The target is a DNA-binding MarR family transcriptional regulator from Paraburkholderia.

Target sequence: MFDHCLYFNSSALSRLVEREWGAVYAGFGLTPPQGFVLRVVLATPGCLSSQVADLLGIARPTATRLLDNLSDKGLVERRQGETDGREWRVYATRAGKALERPINEASAQIAKNLRARVGPELFEAAVTSMHNVRKALG

Starting antibody Fv, with each chain numbered sequentially: VH: QVQLQHSGGGLEQPGGSLRISCAASGFTPGVQLMSWVRQAPGKGLQWVSTIFRNVKLIHYADSVRGRFTVSRDTSKNMVYLQMNSLRVEDTALYYCVKVERDDDFWGQGTLVTVSS VL: DIQMTQSPATLSVSPGETVTLSCRASQSVEDSLAWYRHKAGQAPMILVSGASQRASGAPARFSGSGYGTEFTLTITSLQSEDFAVYYCLQFGSPSETFGQGTKVEVK

Predicted structure:
């Protein structure tokens, strides 16, 4: 009925993808948003909360809340900047670093499995198109 | 205050099995790592395995993979190391280690001796 | 596995001296490096984690530095309890690795 509607298709696809990633990240005690924030901190030690928000395309209060959740889980910590005392930089803890390879491998395996089920060409085209539309609307 | 209590240990023959355990108290909430580290006589420290308290994730050193199994009982704050197919080179003082943020806490260790 | 090489193997020094111990990784571990002091008859004690973050129970005379493959531990004004074996540990991979140790002994 709504096969030509961008809103319908993106929302429906998001729910399907969330089911896949949600199941895997639950094994790490994380939601997918928490997992992606942790992956950003692991890849970019000393990043600012605003940089996390920009990289993930989420609101700054959302990034702060997700970082607070990770801090409460003992996976990240904030350190005060040396030159600006109001600047807080985020680092992964030893526990957070221990999850890096397992989380990255699990995410890669989900993507590999979906790519095989959808077909490599359609999968690549869909990801590229969705990324380009997201950038054009942002 | 974190305290670690070891139990088990002793003498076993090559090819035998032994289980050692560690009880931890004084937990802080959140995801926590527990590790086994050993030291053979006259040797340095060697990491054996790591287990997360609240997630299903376990890593093993290559030298023990397939022979040792780590498990936990979170209701009792216990970590176990089941050692099968023991070899003479497994002779060591075995420490359990609780990792919290940038600190860790070590027990006093349990001696495992493997000899004919 | 990532190999960790410590130097020197043995260091003979007097109380009150300042010493620097080295640890080299076979590949980058970024800042995922810890230092331990191990006195005979006691459990190892963590001194530094994250290459430079002094552990809460570690005396202020201990400081760590380094990133990637090369790391140092500095002990200022060496005390009697500091005559021990020191280990570095990398936790930058799922397979953790200790260095072989540096023995600090009284001259």
């Amino acid at each position: 009925m709504f096969d030509h509607c961008l809103y319908f298709n993106s929302s429906a696809l998001s729910r399907l993808v969330e089911r896949e990633w949600g199941a895997v990240y639950a094994g790490f005690g994380l939601t997918p948003p928490q997992g992606f924030v942790l992956r950003v901190v692991l890849a970019t030690p000393g990043c600012l909360s605003s940089q996390v928000a920009d990289l993930l395309g989420i609101a700054r209060p959302t990034a702060t809340r997700l970082l607070d959740n990770l801090s409460d889980k003992g996976l990240v910590e904030r350190r005060q900047g040396e030159t600006d005392g109001r600047e807080w930089r985020v680092y992964a803890t030893r526990a957070g670093k221990a999850l890096e390879r397992p989380i990255n491998e699990a995410s890669a395996q989900i993507a590999k499995n979906l790519r095989a089920r959808v077909g490599p060409e359609l999968f690549e085209a869909a990801v590229t198109s969705m990324h380009n539309v997201r950038k054009a609307l942002g | 205050q974190v305290q670690l209590q070891h139990s088990g240990g002793g003498l076993e023959q090559p090819g035998g099995s032994l289980r050692i355990s560690c009880a931890a108290s004084g937990f802080t909430p959140g995801v926590q790592l527990m590790s086994w580290v050993r030291q053979a006589p006259g040797k340095g420290l060697q990491w054996v395995s790591t287990i997360f308290r609240n997630v299903k994730l376990i890593h093993y050193a290559d030298s023990v993979r397939g022979r040792f199994t780590v498990s936990r009982d979170t209701s009792k704050n216990m970590v176990y190391l089941q050692m099968n197919s023991l070899r003479v080179e497994d002779t060591a003082l075995y420490y359990c280690v609780k990792v919290e943020r940038d600190d860790d806490f070590w027990g006093q260790g349990t001696l495992v001796t493997v000899s004919s | 596995d990532i190999q960790m090489t410590q130097s020197p193997a043995t260091l003979s020094v007097s109380p009150g001296e300042t010493v620097t111990l080295s640890c080299r990784a076979s590949q980058s571990v970024e800042d995922s490096l810890a230092w331990y002091r191990h006195k005979a008859g006691q459990a190892p004690m963590i001194l530094v984690s994250g290459a430079s973050q002094r552990a809460s129970g570690a005396p202020a005379r201990f400081s760590g530095s380094g990133y990637g493959t090369e790391f140092t531990l500095t002990i200022t004004s060496l005390q009697s309890e500091d005559f021990a074996v020191y280990y570095c540990l990398q936790f930058g991979s799922p397979s953790e690795t200790f260095g072989q140790g540096t023995k600090v002994e009284v001259k």

All structures and binding outcomes described here are computed predictions rather than measurements.

## Trial 1

Heavy-chain L57Y, in CDR-H2, is superior to the starting design by the score and becomes the reference, the design on which new edits are made and judged. Tyrosine rests against target P102 as leucine did, and its aromatic face may suit the proline ring better. Elsewhere, heavy-chain R101 and D102 gain contacts with target G74 and T93, and light-chain F91 reaches target K97, while heavy-chain V31 loses its backbone hydrogen bond to target K73.

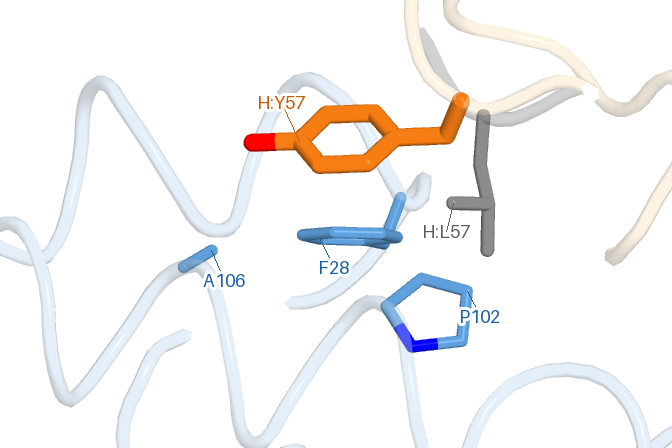
Heavy-chain L57Y near target F28, P102 and A106, with the old binder overlaid on the new pose, the old side chain gray, the new one orange and target residues blue. Dashes in these pictures mark polar contacts in a single prediction; a bond that most other predictions lack is treated as absent in the text.

## Trial 2

Heavy-chain V31I, in CDR-H1, is about level with the reference and is not kept. Both side chains lie against target L75, so the extra carbon finds no new partner.

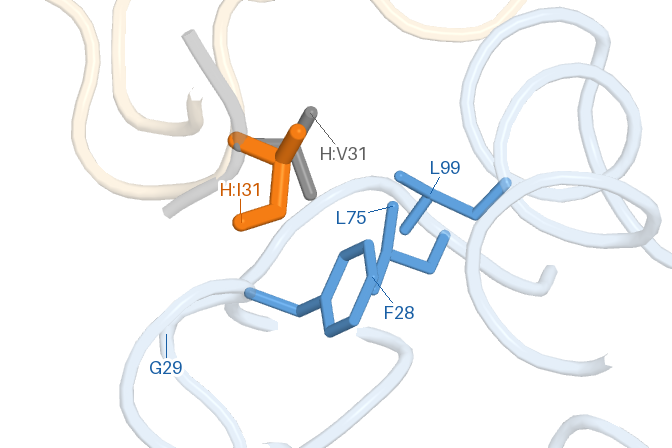
Heavy-chain V31I with target F28, G29, L75 and L99.

## Trial 3

The light-chain framework edit S49L is far inferior by the score. Serine grazes target R94, whereas leucine makes no lasting contact. Heavy-chain R101 loses target G74, and heavy-chain D102 loses both target T93 and a hydrogen bond to the target R94 backbone, suggesting that leucine disturbs CDR-H3.

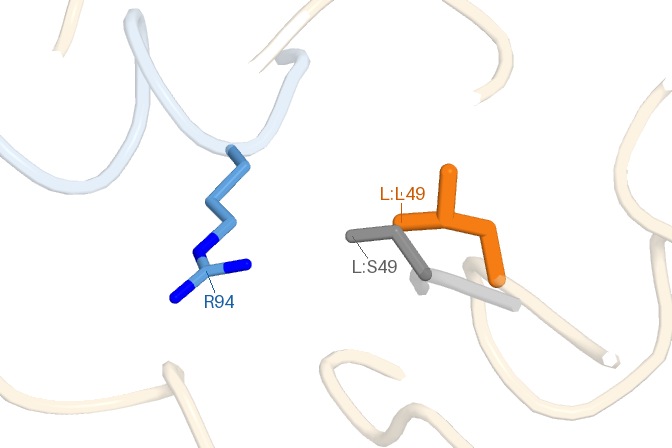
Light-chain S49L beside target R94.

## Trial 4

Combining heavy-chain R53Q with light-chain S49Y gives a design inferior to the reference. Heavy-chain position 53, in CDR-H2, has no stable target contact in either form. The tyrosine hydrogen-bonds to target E77, and the salt bridge to target K97 passes from light-chain D31 to E30. Heavy-chain D102 again loses target T93 and R94, though the cost cannot be assigned to either edit alone.

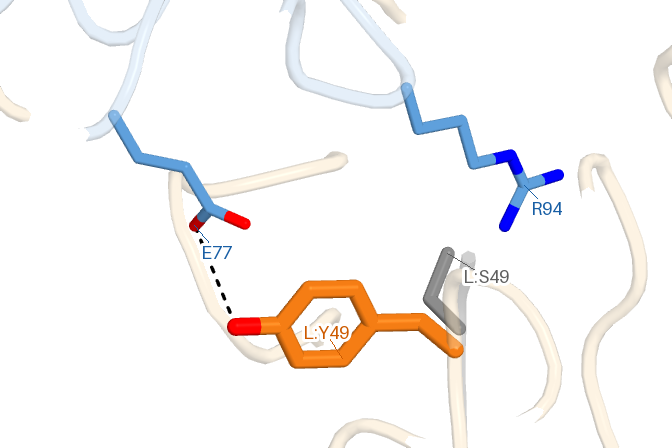
Light-chain S49Y with target E77 and R94.

## Trial 5

Heavy-chain L33I and R101Y, in CDR-H1 and CDR-H3, are together far inferior by the score. Isoleucine retains target A95 but loses A98. Tyrosine lies against target E77 and T93, giving up the arginine's contact with G74 and hydrogen bonds to the backbone of S71, R94 and A95. Heavy-chain V31 and D102 and light-chain F91 also lose packing, so the pair appears to unsettle much of the interface.

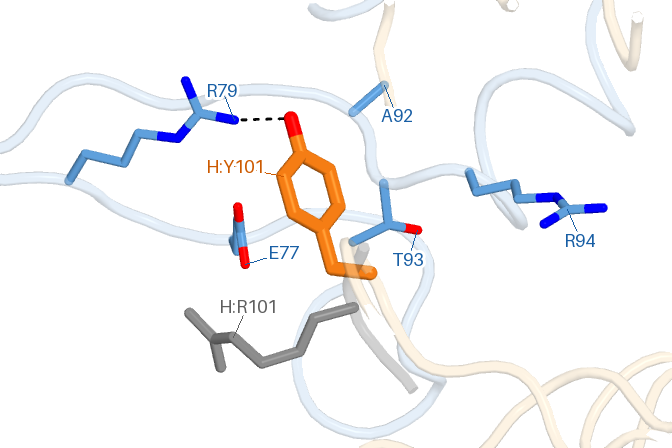
Heavy-chain R101Y with target E77, R79, T93 and R94, the old binder overlaid on the new pose.

## Trial 6

With heavy-chain F52R, in CDR-H2, the design is far inferior. The reference phenylalanine sits against target L99 and P102, while the variant cannot be placed reliably on the target. A charged group is probably a poor match for this nonpolar patch.

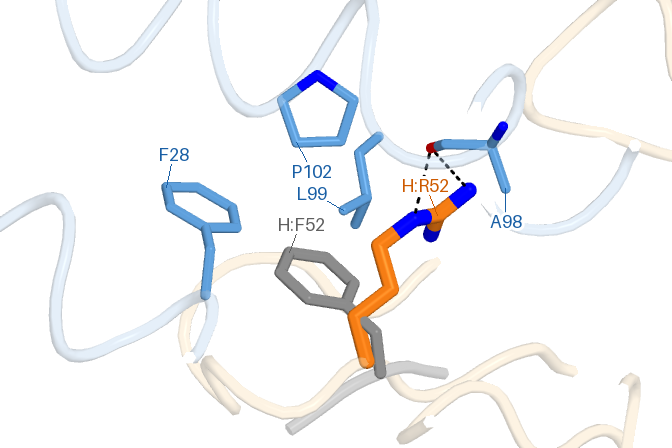
Heavy-chain F52R with target F28, A98, L99 and P102.

## Trial 7

Light-chain S32Y, in CDR-L1, is superior by the score and joins the reference. Serine's hydrogen bond to target K97 gives way to tyrosine packing, plausibly along the lysine's hydrocarbon stem. Light-chain D31 loses its salt bridge to that lysine, and heavy-chain D102 loses target T93 and R94. Those D102 contacts thus seem dispensable, and their loss alone is unlikely to explain trials 3 and 4.

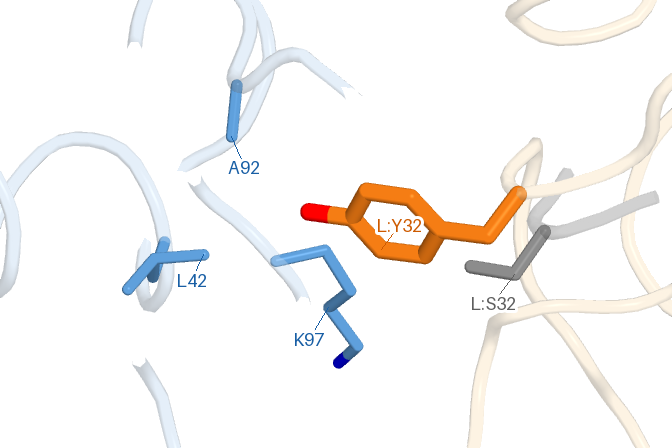
Light-chain S32Y with target L42, A92 and K97.

## Trial 8

The heavy-chain CDR-H2 pair F52M and H59W is inferior to the reference. Methionine meets target A98 and L99, as phenylalanine now does, and tryptophan leans on target R101, which histidine only brushes. The contacts do not explain the decline. A flexible methionine may fill the patch less well than a ring, but neither edit is tested alone.

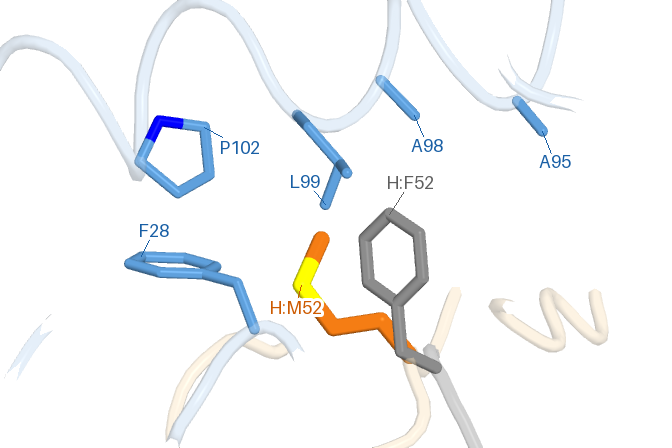
Heavy-chain F52M with target F28, A95, A98, L99 and P102.

## Trial 9

Heavy-chain V31I and D102H together are superior by the score, and both are carried forward. Isoleucine keeps target L75, loses L99 and restores the backbone hydrogen bond with K73. In CDR-H3, the aspartate held a negative charge near target E77, whereas histidine touches that glutamate and hydrogen-bonds to it. Light-chain F91 loses target K97. Since V31I alone made little difference on an earlier reference, relief of charge repulsion is the likelier explanation, although the edits may cooperate.

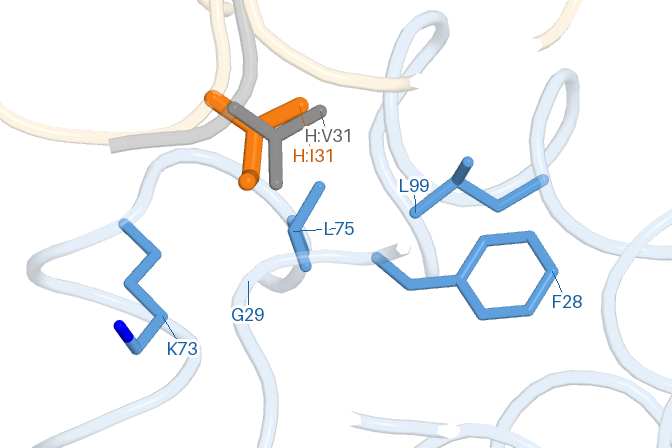
Heavy-chain V31I with target F28, G29, K73, L75 and L99.

## Trial 10

Heavy-chain L33K is far inferior to the reference. Leucine nestles against target R94, A95 and A98, and with lysine no dependable binding pose emerges. Placing a positive charge against two alanines and beside an arginine is probably costly.

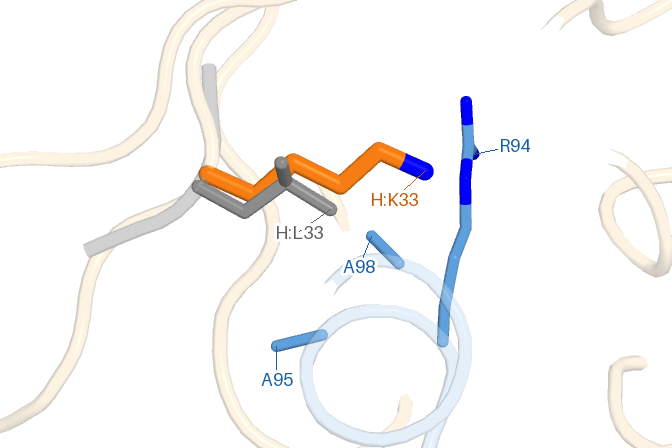
Heavy-chain L33K with target R94, A95 and A98, the variant overlaid on the earlier pose.

## Trial 11

Pairing heavy-chain D104S with light-chain Y32E makes the design far inferior by the score. The edits remove a CDR-H3 salt bridge to target R94 and the ring against target K97, and the variant's placement becomes uncertain. Either loss could be responsible.

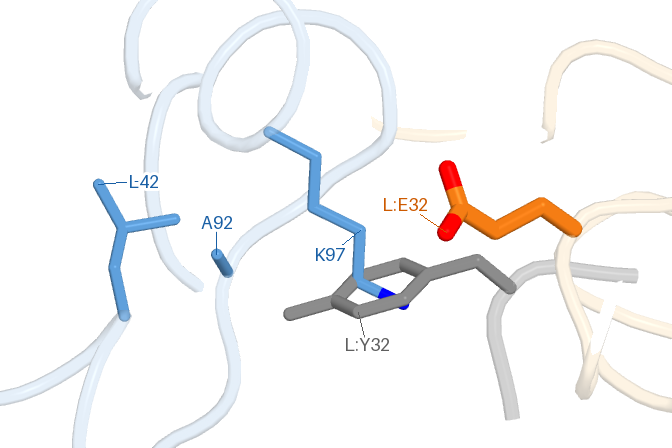
Light-chain Y32E with target L42, A92 and K97.

## Trial 12

Light-chain Q53T and P94E, in CDR-L2 and CDR-L3, are jointly inferior. The shorter threonine loses glutamine's contact with target R79. Glutamate preserves proline's packing against target R101 and adds a salt bridge, which is not enough to bring the pair level with the reference.

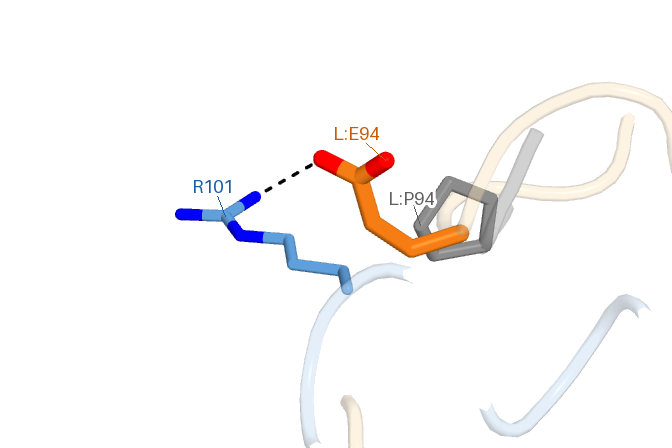
Light-chain P94E beside target R101.

## Trial 13

Heavy-chain Y57K proves far inferior by the score. Lysine gives up target P102 for a salt bridge with E105. Heavy-chain I31 and R101 gain packing with target K73 and G74, while heavy-chain L33 loses target R94. The order of tyrosine, leucine and then lysine suggests that covering the proline matters more here than pairing charges.

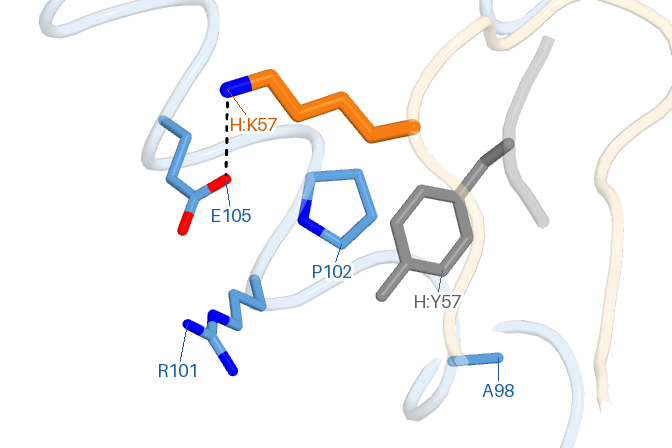
Heavy-chain Y57K with target A98, R101, P102 and E105.

## Trial 14

Heavy-chain R101G leaves the score essentially unchanged, and the reference stands. Arginine's hydrogen bonds to target S71 disappear, and glycine makes no lasting contact in their place. This side chain appears to contribute little, so the decline in trial 5 may owe more to the added tyrosine or to L33I than to removing arginine.

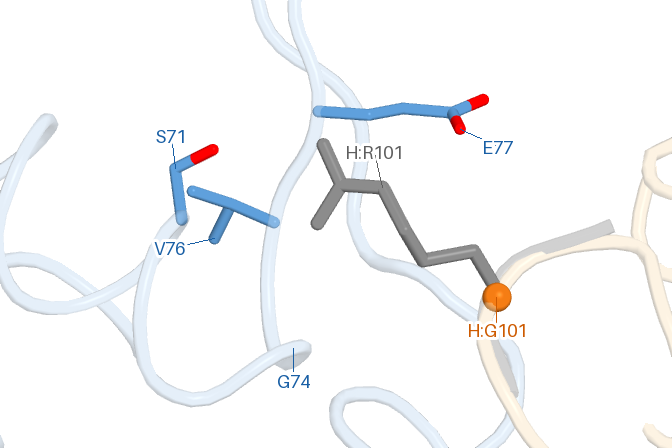
Heavy-chain R101G with target S71, G74, V76 and E77.

## Trial 15

Heavy-chain G30K with light-chain G92D is inferior to the reference. In CDR-H1, glycine's faint contact with target K73 is lost, and neighboring heavy-chain I31 trades its backbone hydrogen bond to K73 for packing. In CDR-L3, aspartate turns a marginal contact with target K97 into packing and a salt bridge. Replacing either glycine may strain its loop, but the effects are not separated.

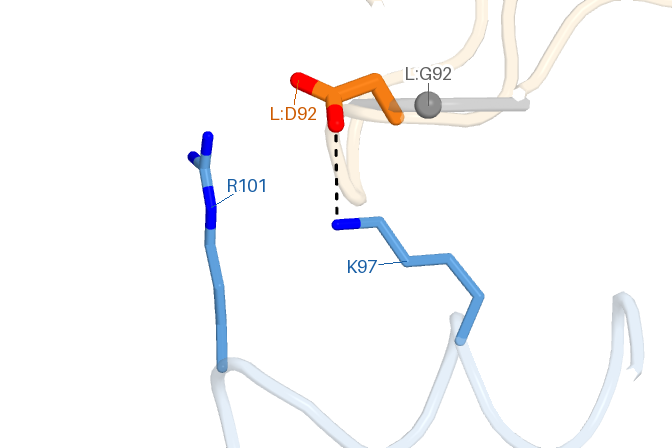
Light-chain G92D with target K97 and R101.

## Trial 16

Light-chain P94E alone is comparable to the reference by the score and is not adopted. It again keeps the packing with target R101 and adds a salt bridge, while the light-chain G92 backbone gains a hydrogen bond to target K97. The cost of stripping water from these groups may cancel the benefit. This result points to Q53T as the liability in trial 12.

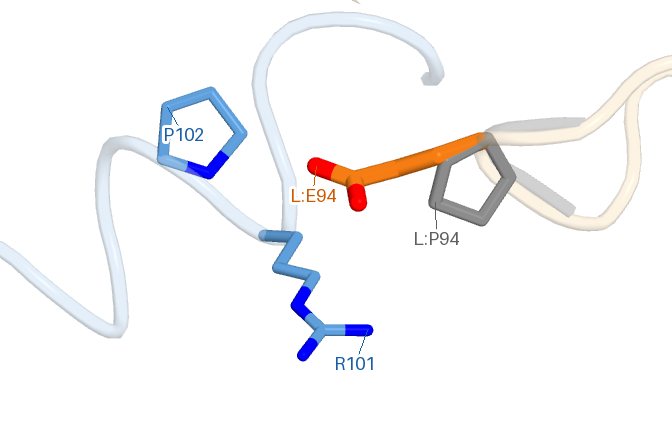
Light-chain P94E with target R101 and P102.

## Trial 17

Light-chain Q53E is inferior by the score. Glutamate retains glutamine's contact with target R79 and adds a salt bridge, so the contacts do not account for the result. Repulsion from nearby target E77 is one possibility.

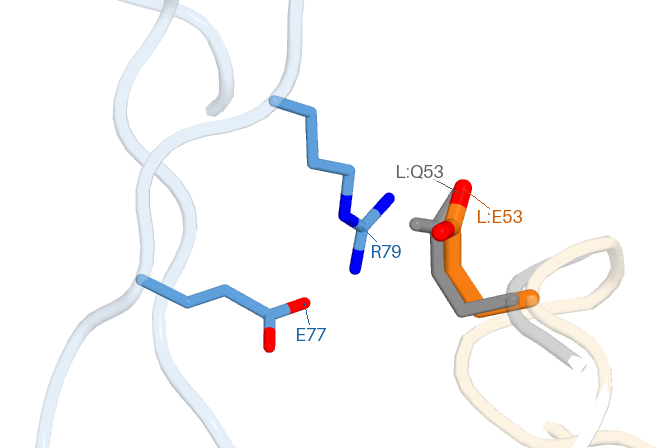
Light-chain Q53E with target E77 and R79.

## Final design

The best design is the reference set in trial 9, carrying heavy-chain V31I, L57Y and D102H and light-chain S32Y. It is far superior to the start by the score, and its interface is predicted with confidence.

Final sequence: VH: QVQLQHSGGGLEQPGGSLRISCAASGFTPGIQLMSWVRQAPGKGLQWVSTIFRNVKYIHYADSVRGRFTVSRDTSKNMVYLQMNSLRVEDTALYYCVKVERHDDFWGQGTLVTVSS VL: DIQMTQSPATLSVSPGETVTLSCRASQSVEDYLAWYRHKAGQAPMILVSGASQRASGAPARFSGSGYGTEFTLTITSLQSEDFAVYYCLQFGSPSETFGQGTKVEVK

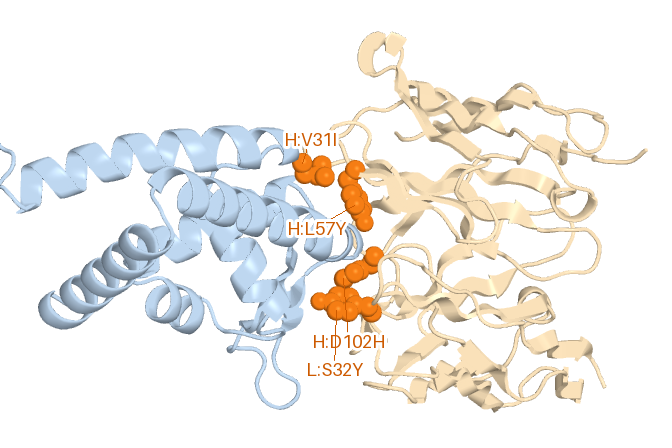
The final complex, with the target pale blue, the binder pale orange and side chains that differ from the start as orange spheres.

## What the predictions favor

The modelled interface centers on target R94. Heavy-chain D104 and light-chain E96 form salt bridges with it, light-chain Y36 supplies a hydrogen bond, and heavy-chain L33 and V99 and light-chain F91 pack around it. Most of these positions are never edited, so their importance is inferred from the structure.

Beside this center, the predictions favor nonpolar side chains: heavy-chain L33 against target A95 and A98, heavy-chain F52 against target A98 and L99, and isoleucine or valine at heavy-chain 31 against target L75. Tyrosine is preferred at heavy-chain 57, over target P102, and at light-chain 32, along target K97. Near target E77 and R79, polar side chains without a negative charge fare best, namely glutamine at light-chain 53 and probably histidine at heavy-chain 102. Light-chain 49 is best left as serine, while heavy-chain 101 tolerates glycine and light-chain 94 tolerates glutamate.

The predictions disfavor positive charges at heavy-chain 33, 52 and 57. They also give no support to trading packing for charge pairs, since none of the trials in which an edited residue forms a new salt bridge improves predicted binding.